Edits to a nanobody against a bacterial SCP2 domain

The target was an SCP2 sterol-binding domain-containing protein from a Deltaproteobacteria bacterium.

Target sequence: MLGDTKAKGGKKLMSVSTPREFMVDVLPAKLNADPARLAGLDVSILLNIKGDEGGDWVIRIKEQKVEVYEGEIDKPTINIKIKDSDYVKLVNGELSGPRAFMTGKLKFKGDMSAALKLQKLGII

Starting nanobody: EVQLVESGGGLVQAGGSLRLSCAASGRTFDILSTGWFRQAPGKERTFVARIYFKSGKTYYADSVKGRFTISRDNAKNTVYLQMNSLKPEDTAIYYCAARAREDDDNTKTYWGQGTQVTVSS

Co-folded model of the target and the binder:
Amino acid sequence: MLGDTKAKGGKKLMSVSTPREFMVDVLPAKLNADPARLAGLDVSILLNIKGDEGGDWVIRIKEQKVEVYEGEIDKPTINIKIKDSDYVKLVNGELSGPRAFMTGKLKFKGDMSAALKLQKLGII
Amino acid sequence: EVQLVESGGGLVQAGGSLRLSCAASGRTFDILSTGWFRQAPGKERTFVARIYFKSGKTYYADSVKGRFTISRDNAKNTVYLQMNSLKPEDTAIYYCAARAREDDDNTKTYWGQGTQVTVSS
């Protein structure tokens, strides 16, 4: 099934092979297990993942709950674009969010403060 | 560009079956995956199923697992959604959506016009 992704802050190692594995099998469980980390967040993320294993994903965080689904949303708080292989490296801990952004592998539009929070949550 | 045409919708009694078709034309070699979405009256469009062309992997919303099957006929550039054991809750406009390569770094999603499925009790 899913392996552990190498976590920022030394929590645990976890490994996924596709973005969908992370979005479906990992991210909702990870964030909903620690709702305190979501306090004060009311954001929507549209994540456009390119490539053969890509997809369009919506992540909604509100009232310390997370919804993740495949779809679109008109006015997200932040829109992120990244290749499928780069996203896998990012969530597996092999590529950092700041490095991905600085090298052009990760592109975003929207609220900068939201982007920084998403990095801290391990979403990017 | 990619054009998608859905067909196969209609009126069916609960417990019945329908097979939807999504025929693609244009730059079909650029298509990476095709999915089905549905939109009930007054609701947002939601994910139903997707097939990834390279891997052959298929994925389904929990509400349709075991009842719906997505498949692909490469020769006909057509993706199908076999819908069995239909319920009134499945009533919606069904859309196919193809994600296609636009260039080395970009993809785009193309949508069909939609086909109505109505399941009566």

The site centred on the target's strand and loop from Asn48 to Asp56, along with helical Arg20 and nearby Glu70 and Lys81. Numbering is sequential along each chain, without an antibody scheme. All structures and outcomes here came from a prediction model, and real binding may differ. Each candidate was compared with the template, the best design up to that point.

The first candidate carried Y52H/R99L, and predicted affinity fell sharply. In the template, CDR2 Tyr52 had rested on target Asp52 and Glu53 and hydrogen-bonded to the Gly54 backbone. CDR3 Arg99 had bonded to the target's Ile49 backbone and paired with Asp56, which leucine cannot do. No reliable pose emerged, and either edit could have been responsible.

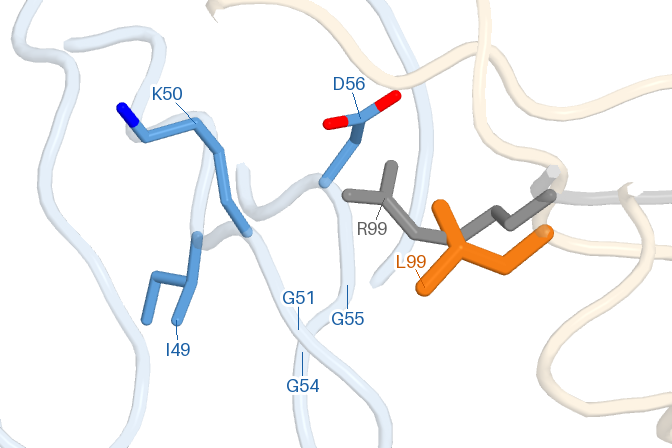
R99L beside target Ile49, Gly55 and Asp56, with the old side chain gray, the new one orange and target residues blue. Only one of the repeated predictions is pictured each time, with dashes for its possible hydrogen bonds; the text counts only contacts that most of the models share.

With N106D in CDR3, predicted affinity rose, and this candidate became the template. Asparagine had only grazed target Lys50, while aspartate lay at the fringe of both Lys50 and Lys81. Such light contact explains little, but a negative charge near these lysines plausibly added attraction.

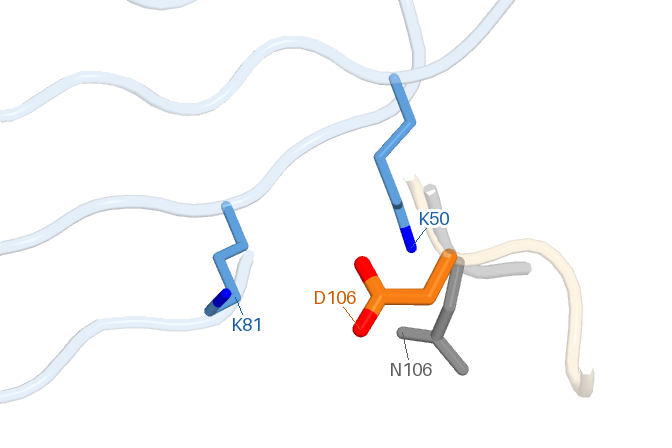
N106D with target Lys50 and Lys81.

L32P/D105G brought a steep fall in predicted affinity. CDR1 Leu32 had brushed target Gly51 and Asp52, and CDR3 Asp105 had brushed target Lys50 and Lys83, yet the candidate could not be placed reliably. Proline restricts a backbone and glycine loosens it, so altered loop shape may have contributed, as may the lost charge.

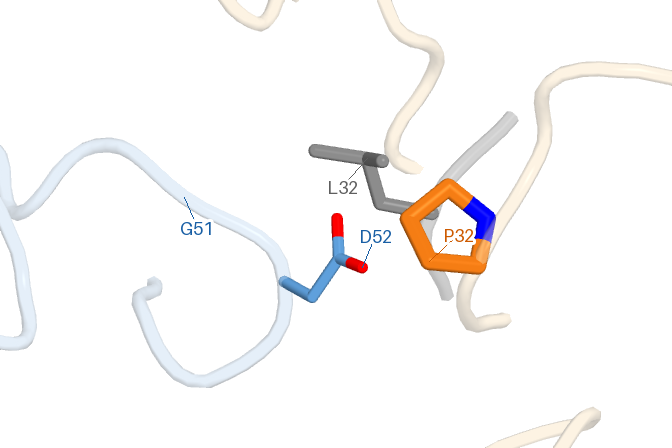
L32P with target Gly51 and Asp52.

K54N/R99N left predicted affinity about level, and the template was retained. In CDR2, Asn54 replaced a salt bridge to target Asp52 with a hydrogen bond. Arg99 had been bonding to the backbone of target Gly51 and Gly54, which the shorter asparagine scarcely reached. A new hydrogen bond from binder Trp111 to target Glu72 may have offset these losses.

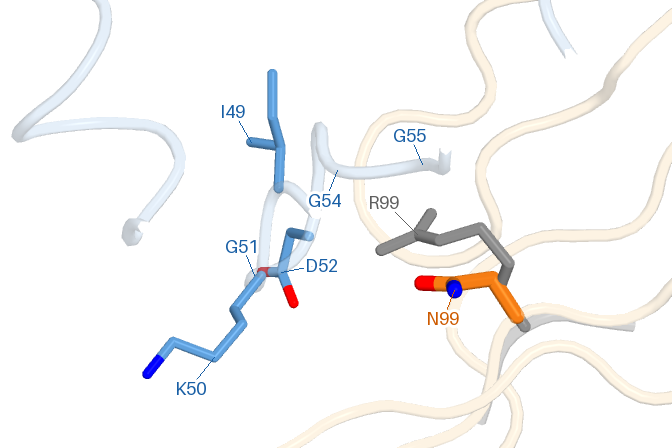
R99N with target Gly51, Gly54 and Gly55.

Next came Y59N/R101Y, for which predicted affinity fell far below the template's. CDR2 Tyr59 had lain against target Arg20, and CDR3 Arg101 had been in marginal contact with target Asp52. The candidate had no dependable pose. It had lost both an aromatic face beside an arginine and a positive charge near an acid, and their effects could not be separated.

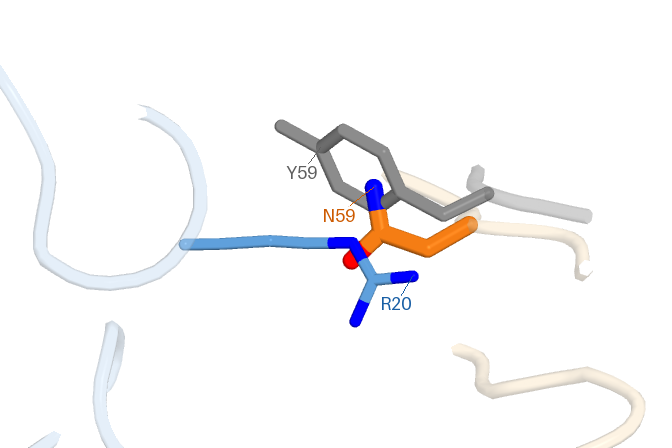
Y59N with target Arg20.

Predicted affinity also fell heavily with Y52D/R99K. Binder Tyr52 had hydrogen-bonded to target Arg20 and the Gly54 backbone, and aspartate would put a negative charge near target Asp52 and Glu53. Lysine kept the charge of binder Arg99 but lacked the flat guanidinium group that had bonded to the target's glycines. Either edit might explain why the model found no convincing complex.

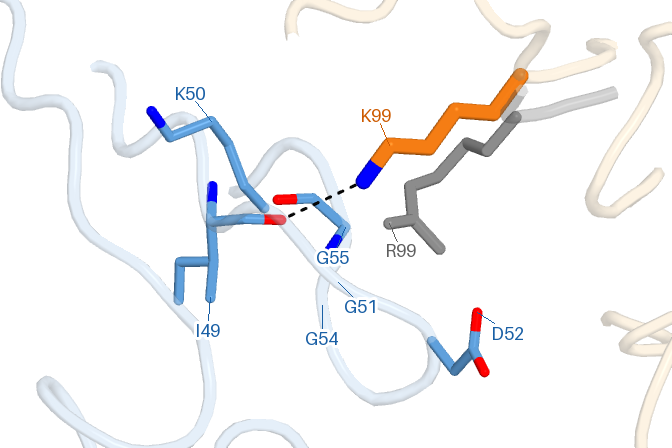
R99K with target Gly51, Gly54 and Gly55.

L32R made little difference to predicted affinity and was not kept. Where leucine had skimmed the target loop, arginine formed a salt bridge with target Asp52, but binder Lys54 lost its own bridge to that residue. The carboxylate appeared simply to have changed partners.

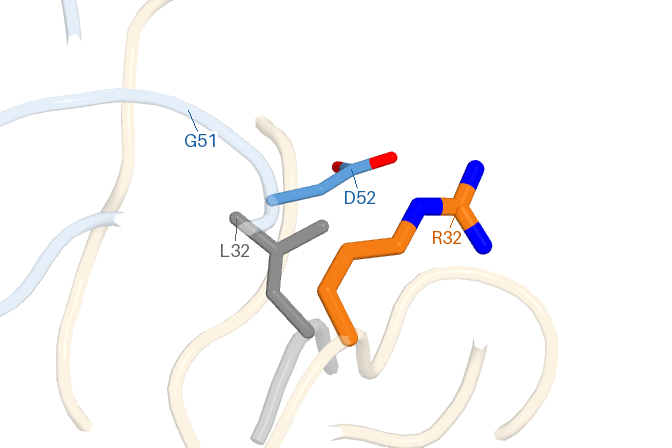
L32R with target Gly51 and Asp52.

For F29S/R99Y, predicted affinity rose, making this the new template. CDR1 position 29 had no lasting target contact before or after. Tyr99 lay over target Gly54 and Gly55, whose lack of side chains suits a flat ring, and its hydrogen bond went to the Ile49 backbone instead of the glycines. Binder Phe47 and Tyr52 settled against target Arg20, while Tyr52 let go of target Asp52 and the Gly54 backbone, and binder Thr109 lost its bond to target Asp56. Neither edit could be credited alone.

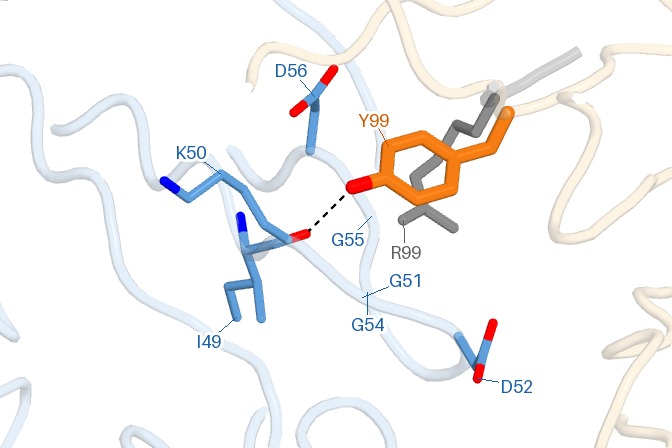
R99Y with target Ile49, Gly54 and Gly55.

The CDR2 pair R50Y/Y52Q caused a large fall in predicted affinity, leaving no trustworthy pose. Binder Arg50 had formed a salt bridge with target Glu70, despite sitting close to the like charge of target Arg20. Tyr52 had bonded to Arg20 and pressed against it and Glu53. Any relief of repulsion was apparently outweighed by losing the bridge, the ring or both.

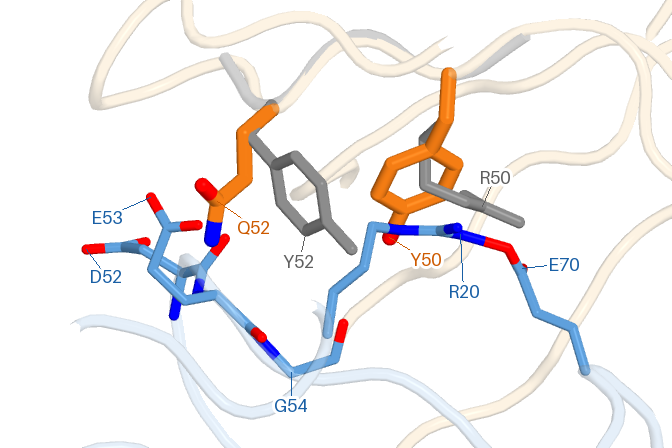
R50Y/Y52Q laid onto the template's pose, with target Arg20, Glu53 and Glu70.

D105S alone made predicted affinity fall sharply. In this template Asp105 formed a salt bridge with target Lys50, whereas serine hardly reached the lysine. The pose shifted, and binder Tyr52 lost its hydrogen bond to target Arg20. The acid therefore seemed to help position the whole nanobody, consistent with the earlier result for L32P/D105G.

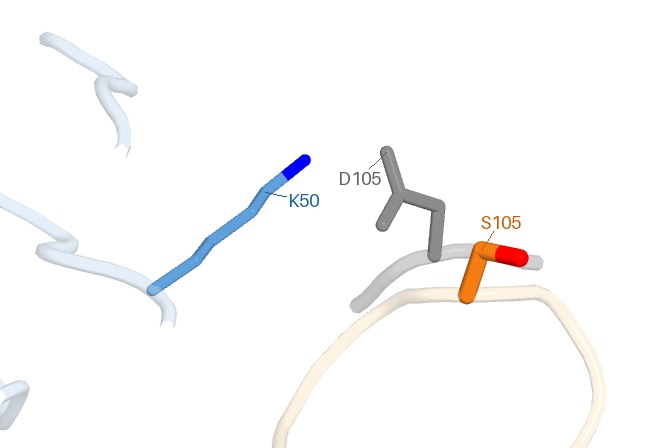
D105S with target Lys50.

With Y59L, predicted affinity fell steeply. Tyrosine had packed against target Arg20, and with leucine the model could not settle on a binding mode. Hydrophobic bulk was evidently insufficient, perhaps because an aromatic face can attract and stack with a guanidinium group. The same loss could account for the outcome of Y59N/R101Y.

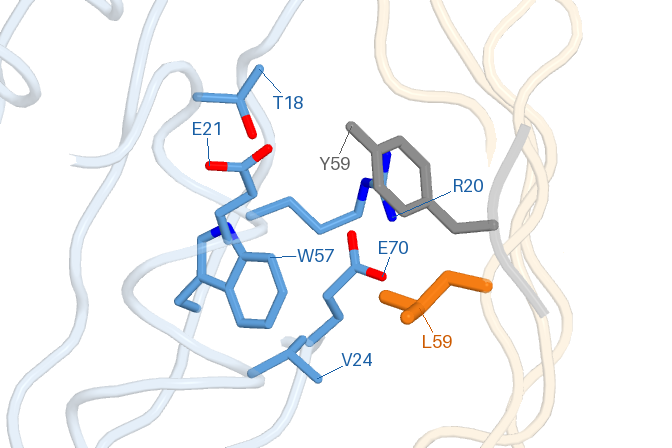
Y59L with target Thr18, Arg20 and Glu21.

Another CDR2 candidate, K54R/K57W, showed a severe fall in predicted affinity. Binder Lys54 had paired with target Asp52, and binder Lys57 had lightly contacted target Ser17 and Thr18. Since arginine preserves the charge, crowding by tryptophan was one possibility, but without a credible pose or separate edits the cause stayed open.

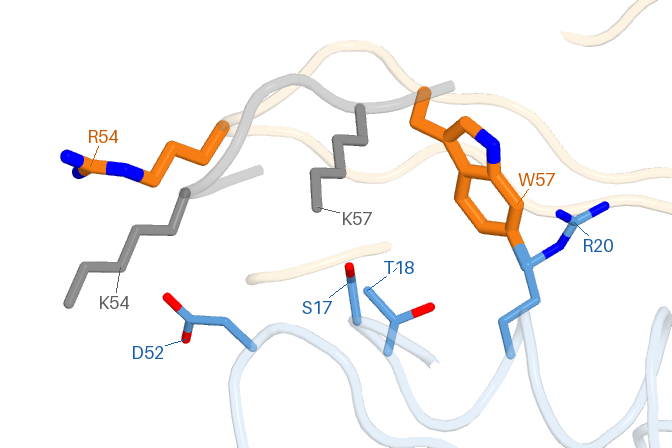
K54R/K57W with target Ser17, Thr18, Arg20 and Asp52.

T107D raised predicted affinity and was carried into the template. Like threonine, this CDR3 aspartate packed against target Lys50, and it added a hydrogen bond to the target's Gly51 backbone. That bond, along with more negative charge beside the lysine, probably accounted for the gain.

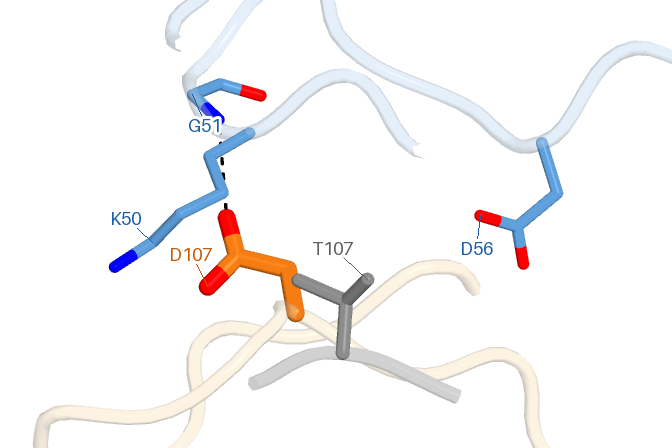
T107D with target Lys50 and Gly51.

After T34V in CDR1, predicted affinity was essentially unchanged, and the template stood. Neither threonine nor the similarly sized valine made sustained contact with the target, so the hydroxyl appeared to matter little.

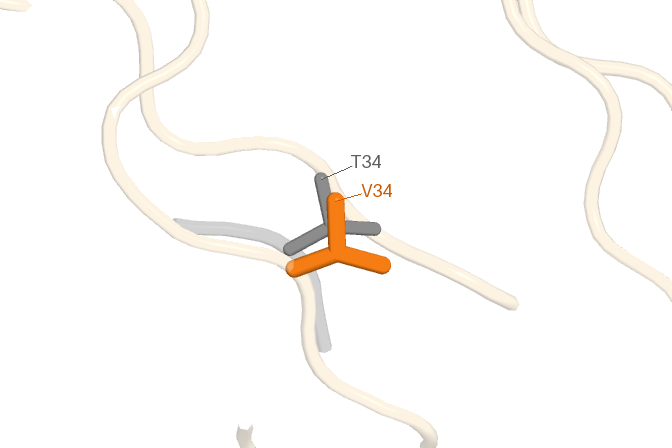
T34V, with no target residue close enough to be drawn.

The reversion Y99R held predicted affinity steady, so tyrosine stayed. Arginine kept the bond to the target's Ile49 backbone and the contact with Gly55, and traded packing on Gly54 for a salt bridge with Asp56. A backbone hydrogen bond to target Lys50 passed from binder Asp105 to Asp103. This equivalence cautioned against attributing the earlier F29S/R99Y gain to tyrosine alone.

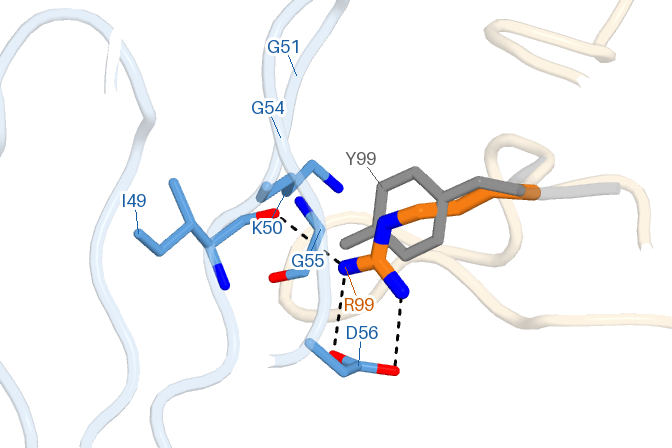
Y99R with target Ile49, Gly55 and Asp56.

Y99F produced a large fall in predicted affinity, and no pose was well supported. Phenylalanine kept the ring but lacked the hydroxyl available for bonding to the target's Ile49 backbone. Since tyrosine, arginine and, in a double edit, asparagine had been tolerated, the position seemed to need a polar group. Lysine had done poorly, but only in company with Y52D.

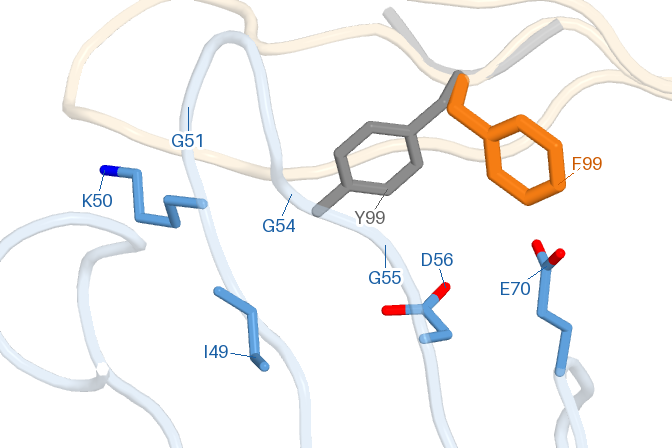
Y99F laid onto the template's pose, with target Ile49, Gly54 and Gly55.

The best design overall carried F29S/R99Y/N106D/T107D. Its predicted affinity was far above that of the start, and its interface was modelled with confidence. Binder Asp106 now formed a salt bridge with target Lys81, and Asp105 held target Lys50 through a backbone hydrogen bond.

Final nanobody: EVQLVESGGGLVQAGGSLRLSCAASGRTSDILSTGWFRQAPGKERTFVARIYFKSGKTYYADSVKGRFTISRDNAKNTVYLQMNSLKPEDTAIYYCAAYAREDDDDDKTYWGQGTQVTVSS

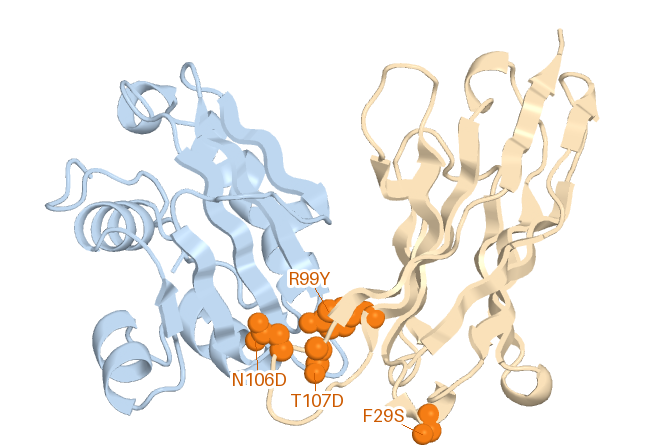
The whole final complex, with the target pale blue, the binder pale orange and side chains differing from the start as orange spheres.

For this target, the predictions favored aspartates at binder positions 105, 106 and 107, facing target Lys50 and Lys81. They favored tyrosine or arginine at 99, able to bond to the backbone of the target's glycine-rich stretch, and tyrosine at 59 against target Arg20. Binder Tyr52 and Arg50, the latter paired with target Glu70, also appeared worth keeping, although they were only changed in double edits. Framework Phe37 and Phe47 packed on Glu70 and went untested. Target Asp52 accepted lysine or, in a double edit, asparagine at binder position 54, and an extra positive partner brought no gain. The edits to avoid were those that removed the acid at 105, the aromatic ring at 59 or the polar group at 99.